A binder for this Herbaspirillum protein, a regulator of ribonuclease activity B domain-containing protein, faces a site with mixed chemistry. Its helices, strands and loops place oily and aromatic side chains among charged ones. Covering the oily groups is generally favorable, but stripping water from a charge is costly unless a polar partner takes its place.

Target sequence: MKNIVITILMALSLTSALAEECETRNNNISLEKIQGMFGQIKNQAKWDMSAPLVWGYFFVDPSQSKLSELSNYLGTNGYNMVELFFNGKSFTLHVEKSEVHTPESLNQRNTDFSALAKQRCIRSYDGFDVGAPKKS

Starting minibinder, 87 residues: MPKAGEVVYENDDFVVRVAGRLRLDPDSPEVVLELRFEVEDKETGERVYIDVPMEPSEEISDEIREEVIERAEEAYEEYRERRERRR

Folding the sequences together gives this model.
Amino acid sequence: MKNIVITILMALSLTSALAEECETRNNNISLEKIQGMFGQIKNQAKWDMSAPLVWGYFFVDPSQSKLSELSNYLGTNGYNMVELFFNGKSFTLHVEKSEVHTPESLNQRNTDFSALAKQRCIRSYDGFDVGAPKKS
Amino acid sequence: MPKAGEVVYENDDFVVRVAGRLRLDPDSPEVVLELRFEVEDKETGERVYIDVPMEPSEEISDEIREEVIERAEEAYEEYRERRERRR
């Protein structure tokens, strides 16, 4: 579907002056890739994928204040802010949650966070990572 | 799996640590699992991530270490250049 992407870019060019303020990139990872990832982590890291793991989520935007507001919102919804940091070009909000995911629930989370970024005119939901359970 | 916080490389300007986290390469058409590392600027404490394709193992091979260092130097150079323009 590469031609569809080109068509979309052409349309954005025609309205660039009006669309530039609220342009959000869409970074969809397919369910099939997520299913493969779960298998590889189970086999190679030996983590229990059916138990809570530490899932991280990343949002990127040049505006620190937009990401601070998002962090406050996510904080009231059970996410912990790990940090808000500058990478030399833009800010990245890193939040995390200890939770159980299946490939399907993570796929849904990616969809939901992509939509959240778009709703808030954040440049990108930059995906996720995963770490071993936290020890207390 | 390499332990989070383990120092892989350090010089006068930055330190590279294992983040203890795994990421799926979003740009590959195949399933490519990546290990995450943090590159921390020693002056500011600001950090950037780098991701290196590898199988999770208990030790980082010499070949992977060399790749981590190379990517960290590239990421740090970009970070420094952008930081100076932000001033």

All structures and binding effects described here are computed, not measured. Each trial mutates the best design so far and is compared with it.

## Trial 1: Positions 1 and 20

M1L and G20T alter two binder loop residues. M1 rests on target W47, while G20 grazes target W47 and V130 to A132. The pair is predicted to weaken binding greatly and is dropped. L1 only brushes target W47 and T20 loses it, so poorer cover of that ring may be the cause.

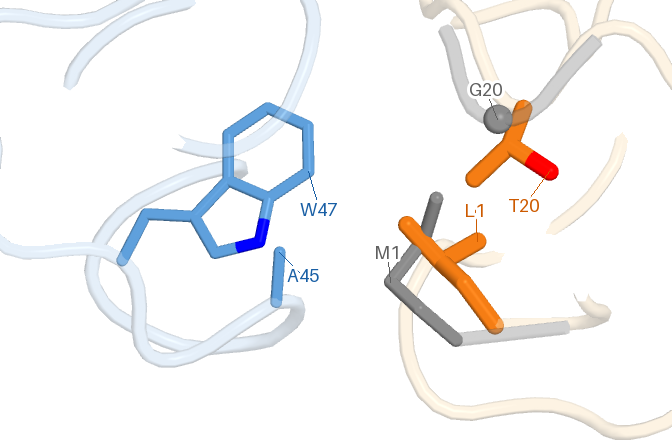
G20T and M1L near target A45 and W47, with old side chains gray, new ones orange and target residues blue. Only one of the repeated predictions is pictured each time, with dashes for its possible hydrogen bonds; the text counts only contacts that most of the models share.

## Trial 2: Positions 31 and 33

V31Q and L33R replace binder residues lying against a target helix, V31 on K33, G36 and Q40, and L33 on M37, Q40 and I41. Predicted binding is sharply reduced. The variant cannot be placed reliably, though polar side chains plausibly suit this partly oily surface poorly.

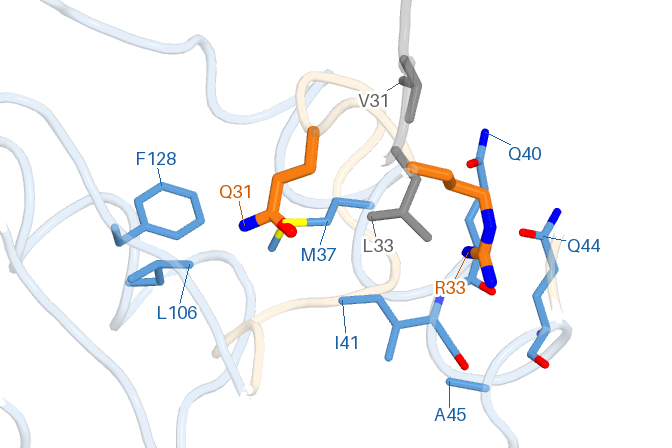
V31Q and L33R, overlaid on the earlier pose, with target M37, Q40 and I41.

## Trial 3: Positions 1, 24, 26 and 82

The mutations are M1P, L24R, P26V and R82M. Binder M1 touches target W47, L24 covers target I29, K33 and M37, P26 meets target I29, and R82 lies on target G88 near K89. The set is predicted to be very harmful. No dependable arrangement emerges, but a charge in place of L24 is one suspect.

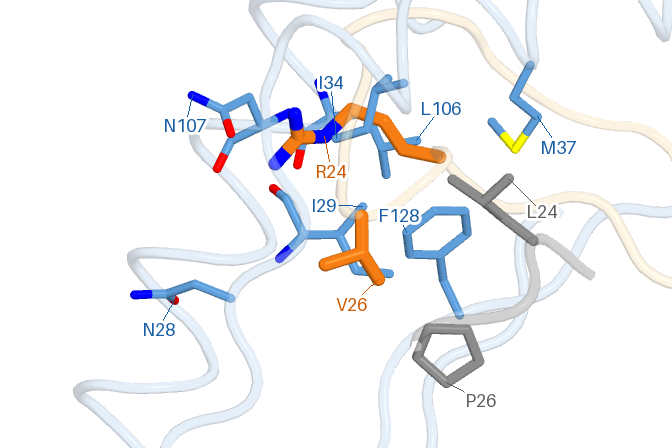
L24R and P26V, overlaid on the earlier pose, with target I29, I34 and M37.

## Trial 4: Positions 22, 28 and 33

L22Y, S28F and L33N come together. Binder L22 sits against target I41 and W47, the S28 backbone hydrogen-bonds to target K33, and L33 covers target M37, Q40 and I41. Predicted binding falls steeply. The backbone bonds survive, but Y22 loses target W47, and N33 trades its packing for a hydrogen bond to target Q40. That bond probably cannot repay the lost hydrophobic contact.

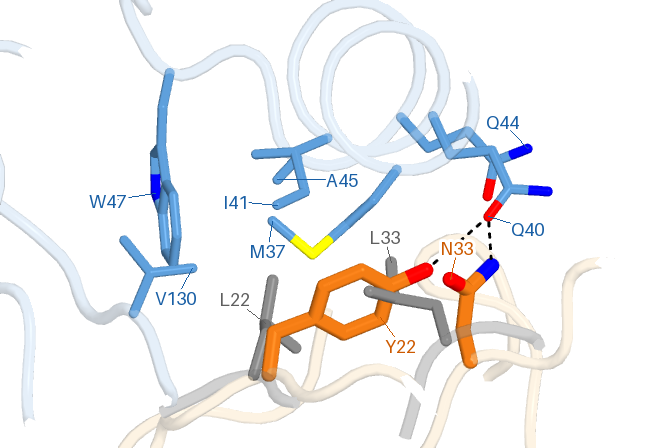
L22Y and L33N beside target M37, Q40, I41 and W47.

## Trial 5: Positions 26, 33, 55 and 86

P26D, L33S, E55L and R86Q change residues that touch, respectively, target I29, the helix around M37, Q44 and F86. They are predicted to weaken binding severely. The modelled complex is too uncertain to interpret, although this is another loss with a polar residue at binder position 33.

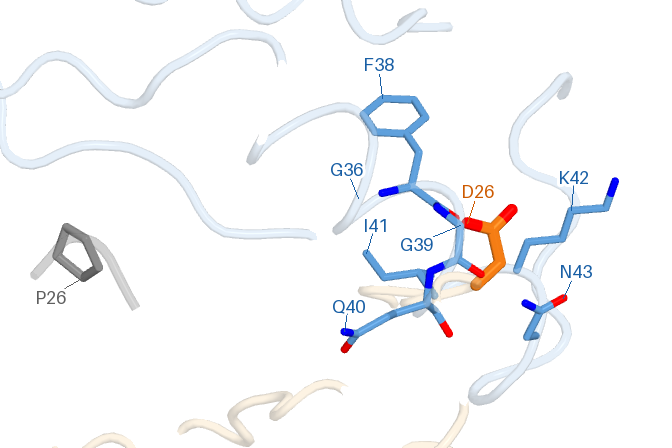
P26D, overlaid on the earlier pose, with target G36, G39 and Q40.

## Trial 6: Positions 23 and 86

R23K and R86H replace two binder arginines, the first hydrogen-bonded to the backbone of target D126 and the second resting on target F86. Predicted binding is essentially unchanged, and neither mutation is kept. K23 now lies against target D129 and H86 still meets target F86, suggesting that neither arginine is indispensable.

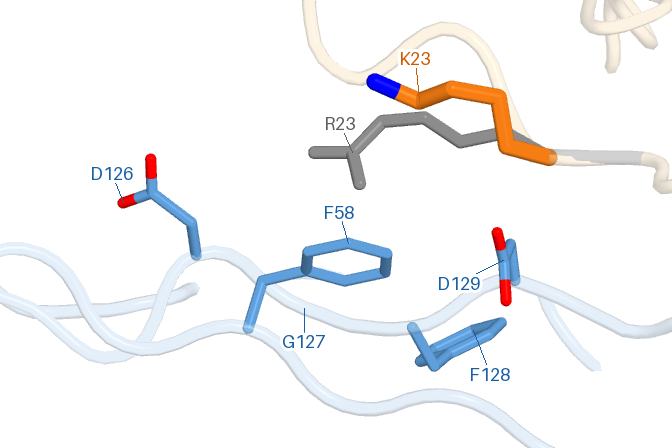
R23K near target D126 and D129.

## Trial 7: Positions 21 and 51

R21K is paired with D51Y. Binder R21 lies along target D129 to G131, forms a salt bridge with D129 and hydrogen-bonds to the target V54 backbone. Binder D51 has no stable contact. The pair is predicted to strengthen binding and is carried forward. K21 bridges to target E96 instead, and Y51 grazes target F58 and D129. The new charge pairing may help, as may removing an acid near target D129, but the effects cannot be separated.

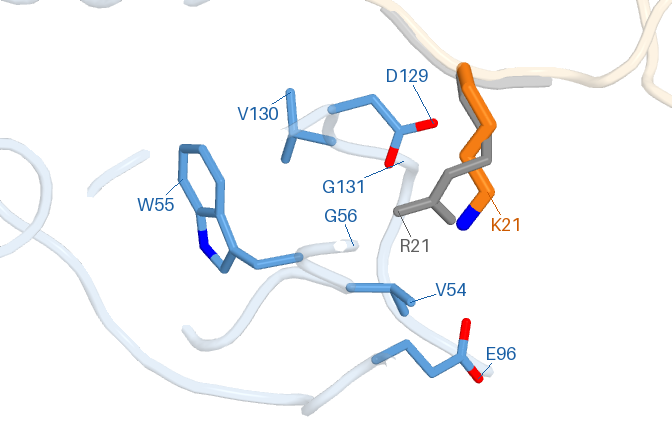
R21K among target V54, E96 and D129.

## Trial 8: Positions 21, 22, 24 and 31

This trial makes K21R, L22V, L24G and V31F. Binder K21 pairs with target E96, L22 contacts target I41 and W47, L24 covers target K33 and M37, and V31 meets target K33, G36 and Q40. Predicted binding is greatly reduced. Although R21 gains contacts, V22 loses target I41, G24 hardly reaches target M37, and F31 shifts toward target E32. Shrinking both leucines probably leaves the helix poorly covered.

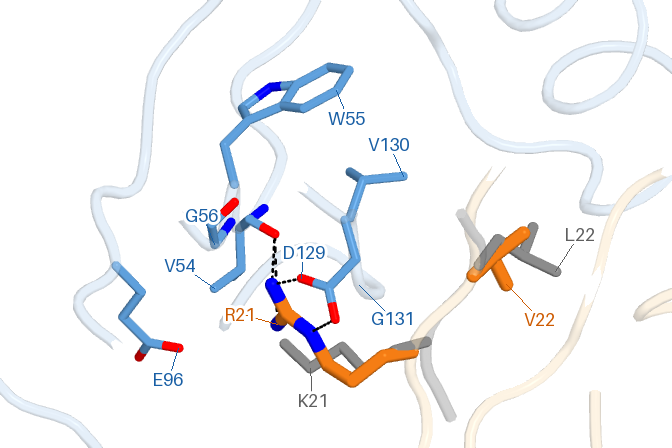
K21R and L22V with target E96, D129 and V130.

## Trial 9: Positions 25, 31, 33 and 47

D25E, V31A, L33F and R47L are next. The binder's D25 backbone bonds to target K33, V31 lies on the same helix, L33 touches target M37, and R47 has no lasting partner. The combination is predicted to be highly harmful. F33 reaches target M37, Q40 and I41, but E25 loses the backbone bond and A31 makes only glancing contact. Those losses may outweigh the ring's contacts, or its bulk may displace its neighbors.

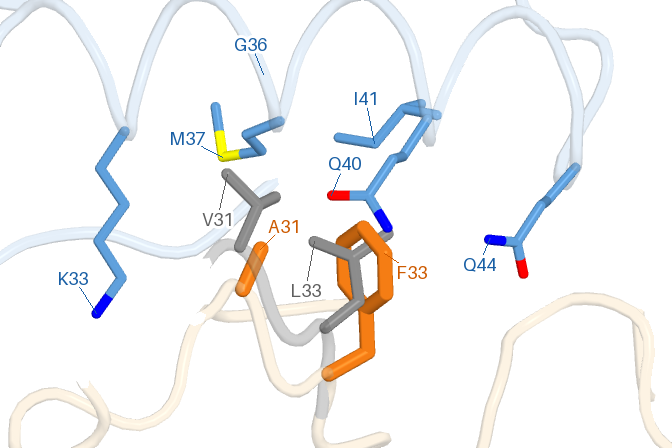
L33F and V31A against target K33, M37, Q40 and I41.

## Trial 10: Positions 30, 57 and 82

The mutations are E30D, S57G and R82Y. Binder E30 skims target K33, S57 touches target Q44, and R82 contacts target N87 and G88. Predicted binding is improved, and all three are kept. D30 and G57 touch only lightly, while Y82 settles on target F86. The unchanged binder Y49 gains target F58, F85 and a hydrogen bond to H94. Better aromatic packing is a likely explanation, though no mutation is tested alone.

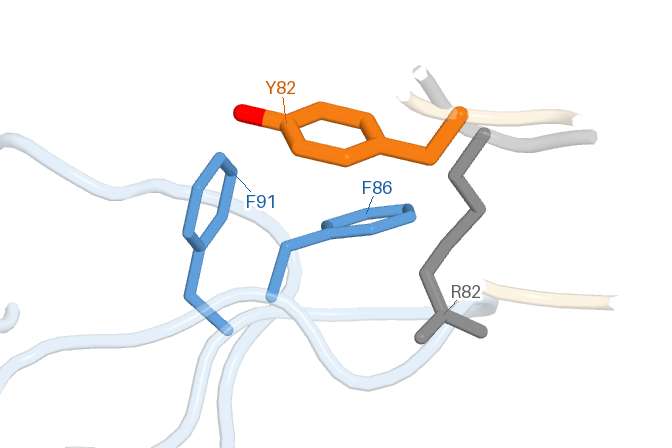
R82Y with target F86 and F91, the old binder overlaid on the new pose.

## Trial 11: Positions 22, 30, 51 and 55

L22R accompanies D30A, Y51W and E55R. Binder L22 nestles against target I41 and W47, whereas the other three only skim the target. These mutations are predicted to weaken binding greatly. R22 keeps its backbone bond to target V130 but loses both hydrophobic partners. W51 meets target D129, and binder Y49 loses target F58 and H94. As with tyrosine and valine at position 22, the backbone bond alone seems insufficient.

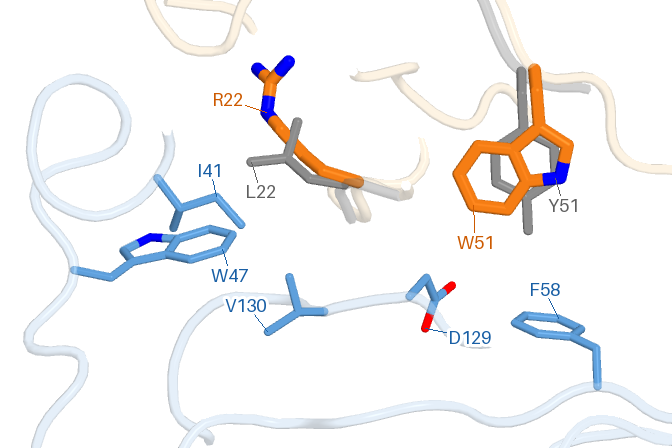
L22R and Y51W near target I41, W47, F58 and D129.

## Trial 12: Positions 21 and 33

K21R and L33I change the binder lysine paired with target E96 and the leucine on target M37 and Q40. The pair is predicted to be harmless, but brings no clear gain and is not kept. R21 bridges to target D129, and I33 preserves the leucine's contacts. Each swap conserves its chemistry, which probably explains the tolerance.

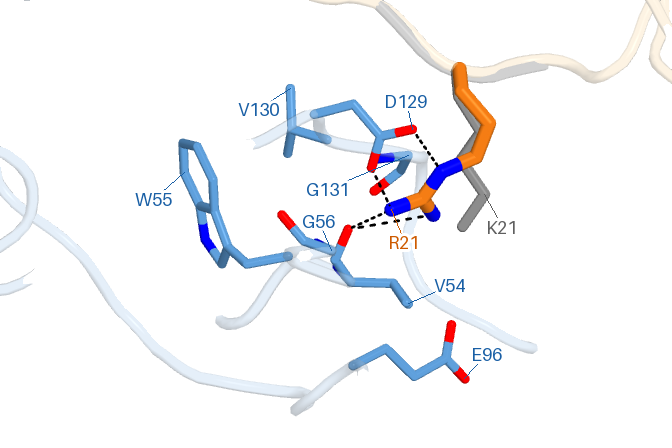
K21R beside target V54, E96 and D129.

## Trial 13: Positions 21, 23, 36 and 47

K21F, R23E, R36Y and R47K all alter basic binder residues. K21 pairs with target E96, R23 and R36 meet target D129, and R47 pairs with target E83. Predicted binding drops sharply. No trustworthy placement is found, but removing positive charges and adding a negative one would be expected to suit this acidic patch badly.

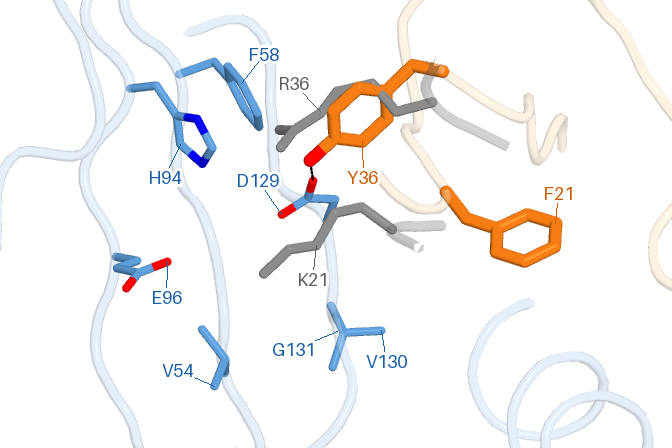
K21F and R36Y with target F58, E96 and D129.

## Trial 14: Positions 7, 33, 38 and 55

V7L, L33I, E38R and E55P are made together. Binder V7 and E38 have no steady contacts, L33 covers target M37 and Q40, and E55 grazes target Q44. The set is predicted to be helpful and is carried forward. Contacts at the mutated positions stay the same and do not explain the gain. Elsewhere, binder K21 adds a salt bridge to target D129 and R36 reaches target F58, so the effect may be indirect.

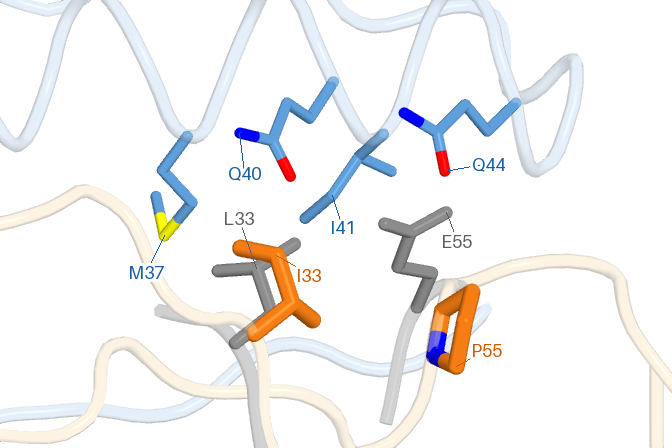
L33I and E55P along target M37, Q40 and Q44.

## Trial 15: Positions 23, 25 and 49

The mutations are R23E, D25H and Y49E. Binder R23 lies on target D129, the D25 backbone bonds to target K33, and Y49 hydrogen-bonds to target E83 while resting on F85. Predicted binding is much reduced. H25 keeps the backbone bond, but E23 sits close to target D129 and E49 loses target E83. Repulsion between acids is a likely cause.

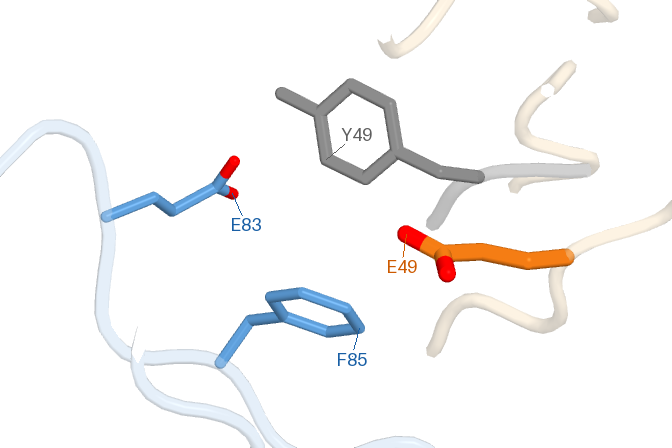
Y49E beside target E83 and F85.

## Trial 16: Positions 20, 49, 79 and 82

G20K, Y49H, Y79H and Y82L replace a glycine and three tyrosines. Binder G20 skims target V130 to A132, Y49 engages target E83 and F85, Y79 brushes target G88, and Y82 rests on target F86. The set is predicted to weaken binding. H49 loses the bond to target E83, and L82 leaves target F86 for G88 and K89, suggesting that tyrosine's reach matters at these two positions.

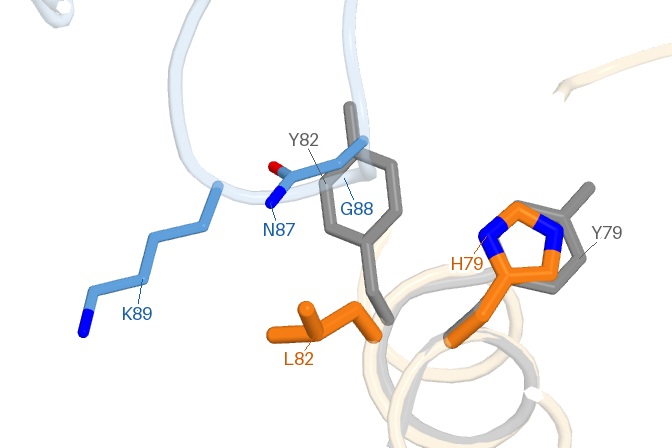
Y82L and Y79H near target N87, G88 and K89, the old binder overlaid on the new pose.

## Trial 17: Positions 24 and 36

L24Y and R36W introduce large rings. Binder L24 fits against target K33, I34 and M37, while R36 lies on target F58 and pairs with D129. The pair is predicted to be very harmful. The new contacts cannot be read with confidence, but tyrosine may crowd the helix, and tryptophan cannot form a salt bridge.

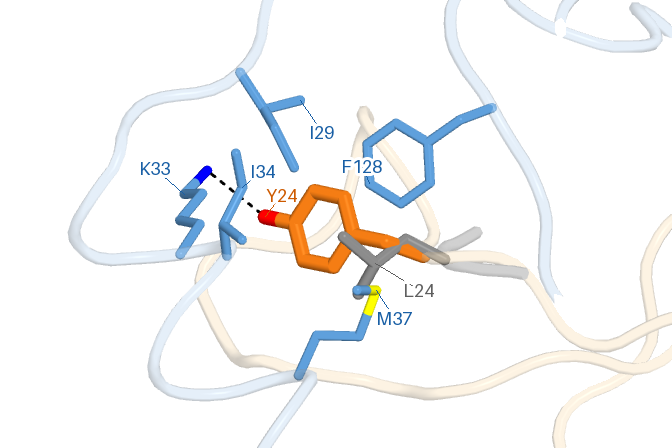
L24Y among target K33, I34 and M37.

## The resulting design

The best design overall comes from trial 14: MPKAGELVYENDDFVVRVAGKLRLDPDSPDVVIELRFRVEDKETGERVYIYVPMPPGEEISDEIREEVIERAEEAYEEYREYRERRR

It carries V7L, R21K, E30D, L33I, E38R, D51Y, E55P, S57G and R82Y. Its interface is modelled with confidence, and its predicted binding is greatly improved over the start.

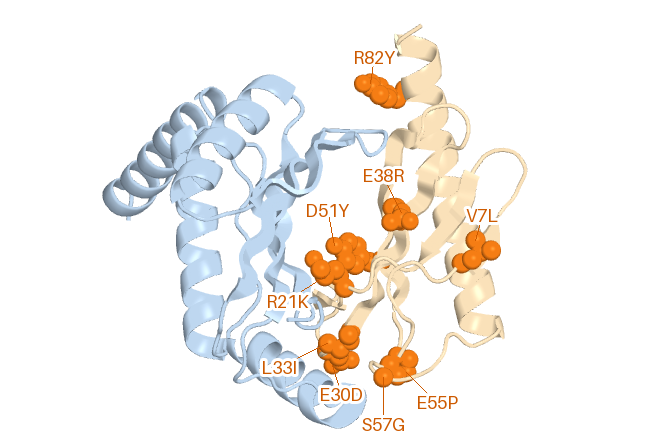
The whole final complex, with the target pale blue, the binder pale orange and side chains that differ from the start as orange spheres.

## What the predictions favor

Against the target's helical face, the predictions favor medium-sized aliphatic side chains. Binder L22 covers target I41 and W47 while its backbone bonds to V130. Binder L24, V31 and either leucine or isoleucine at 33 cover the target helix from K33 to Q40.

Opposite target E96 and D129, they favor positive charge: lysine or arginine at binder positions 21 and 23, and arginine at 36. Tyrosines suit the neighboring mixed surface, with binder Y49 on target E83 and F85, Y51 hydrogen-bonded to target D129, and Y82 on target F86.

Because the mutations come in groups, these preferences are inferences. They argue against polar residues, large rings or shortened side chains at binder positions 22, 24, 31 and 33, against acids facing target E83 or D129, and against trading the salt bridges at binder positions 21 and 36 for aromatic bulk.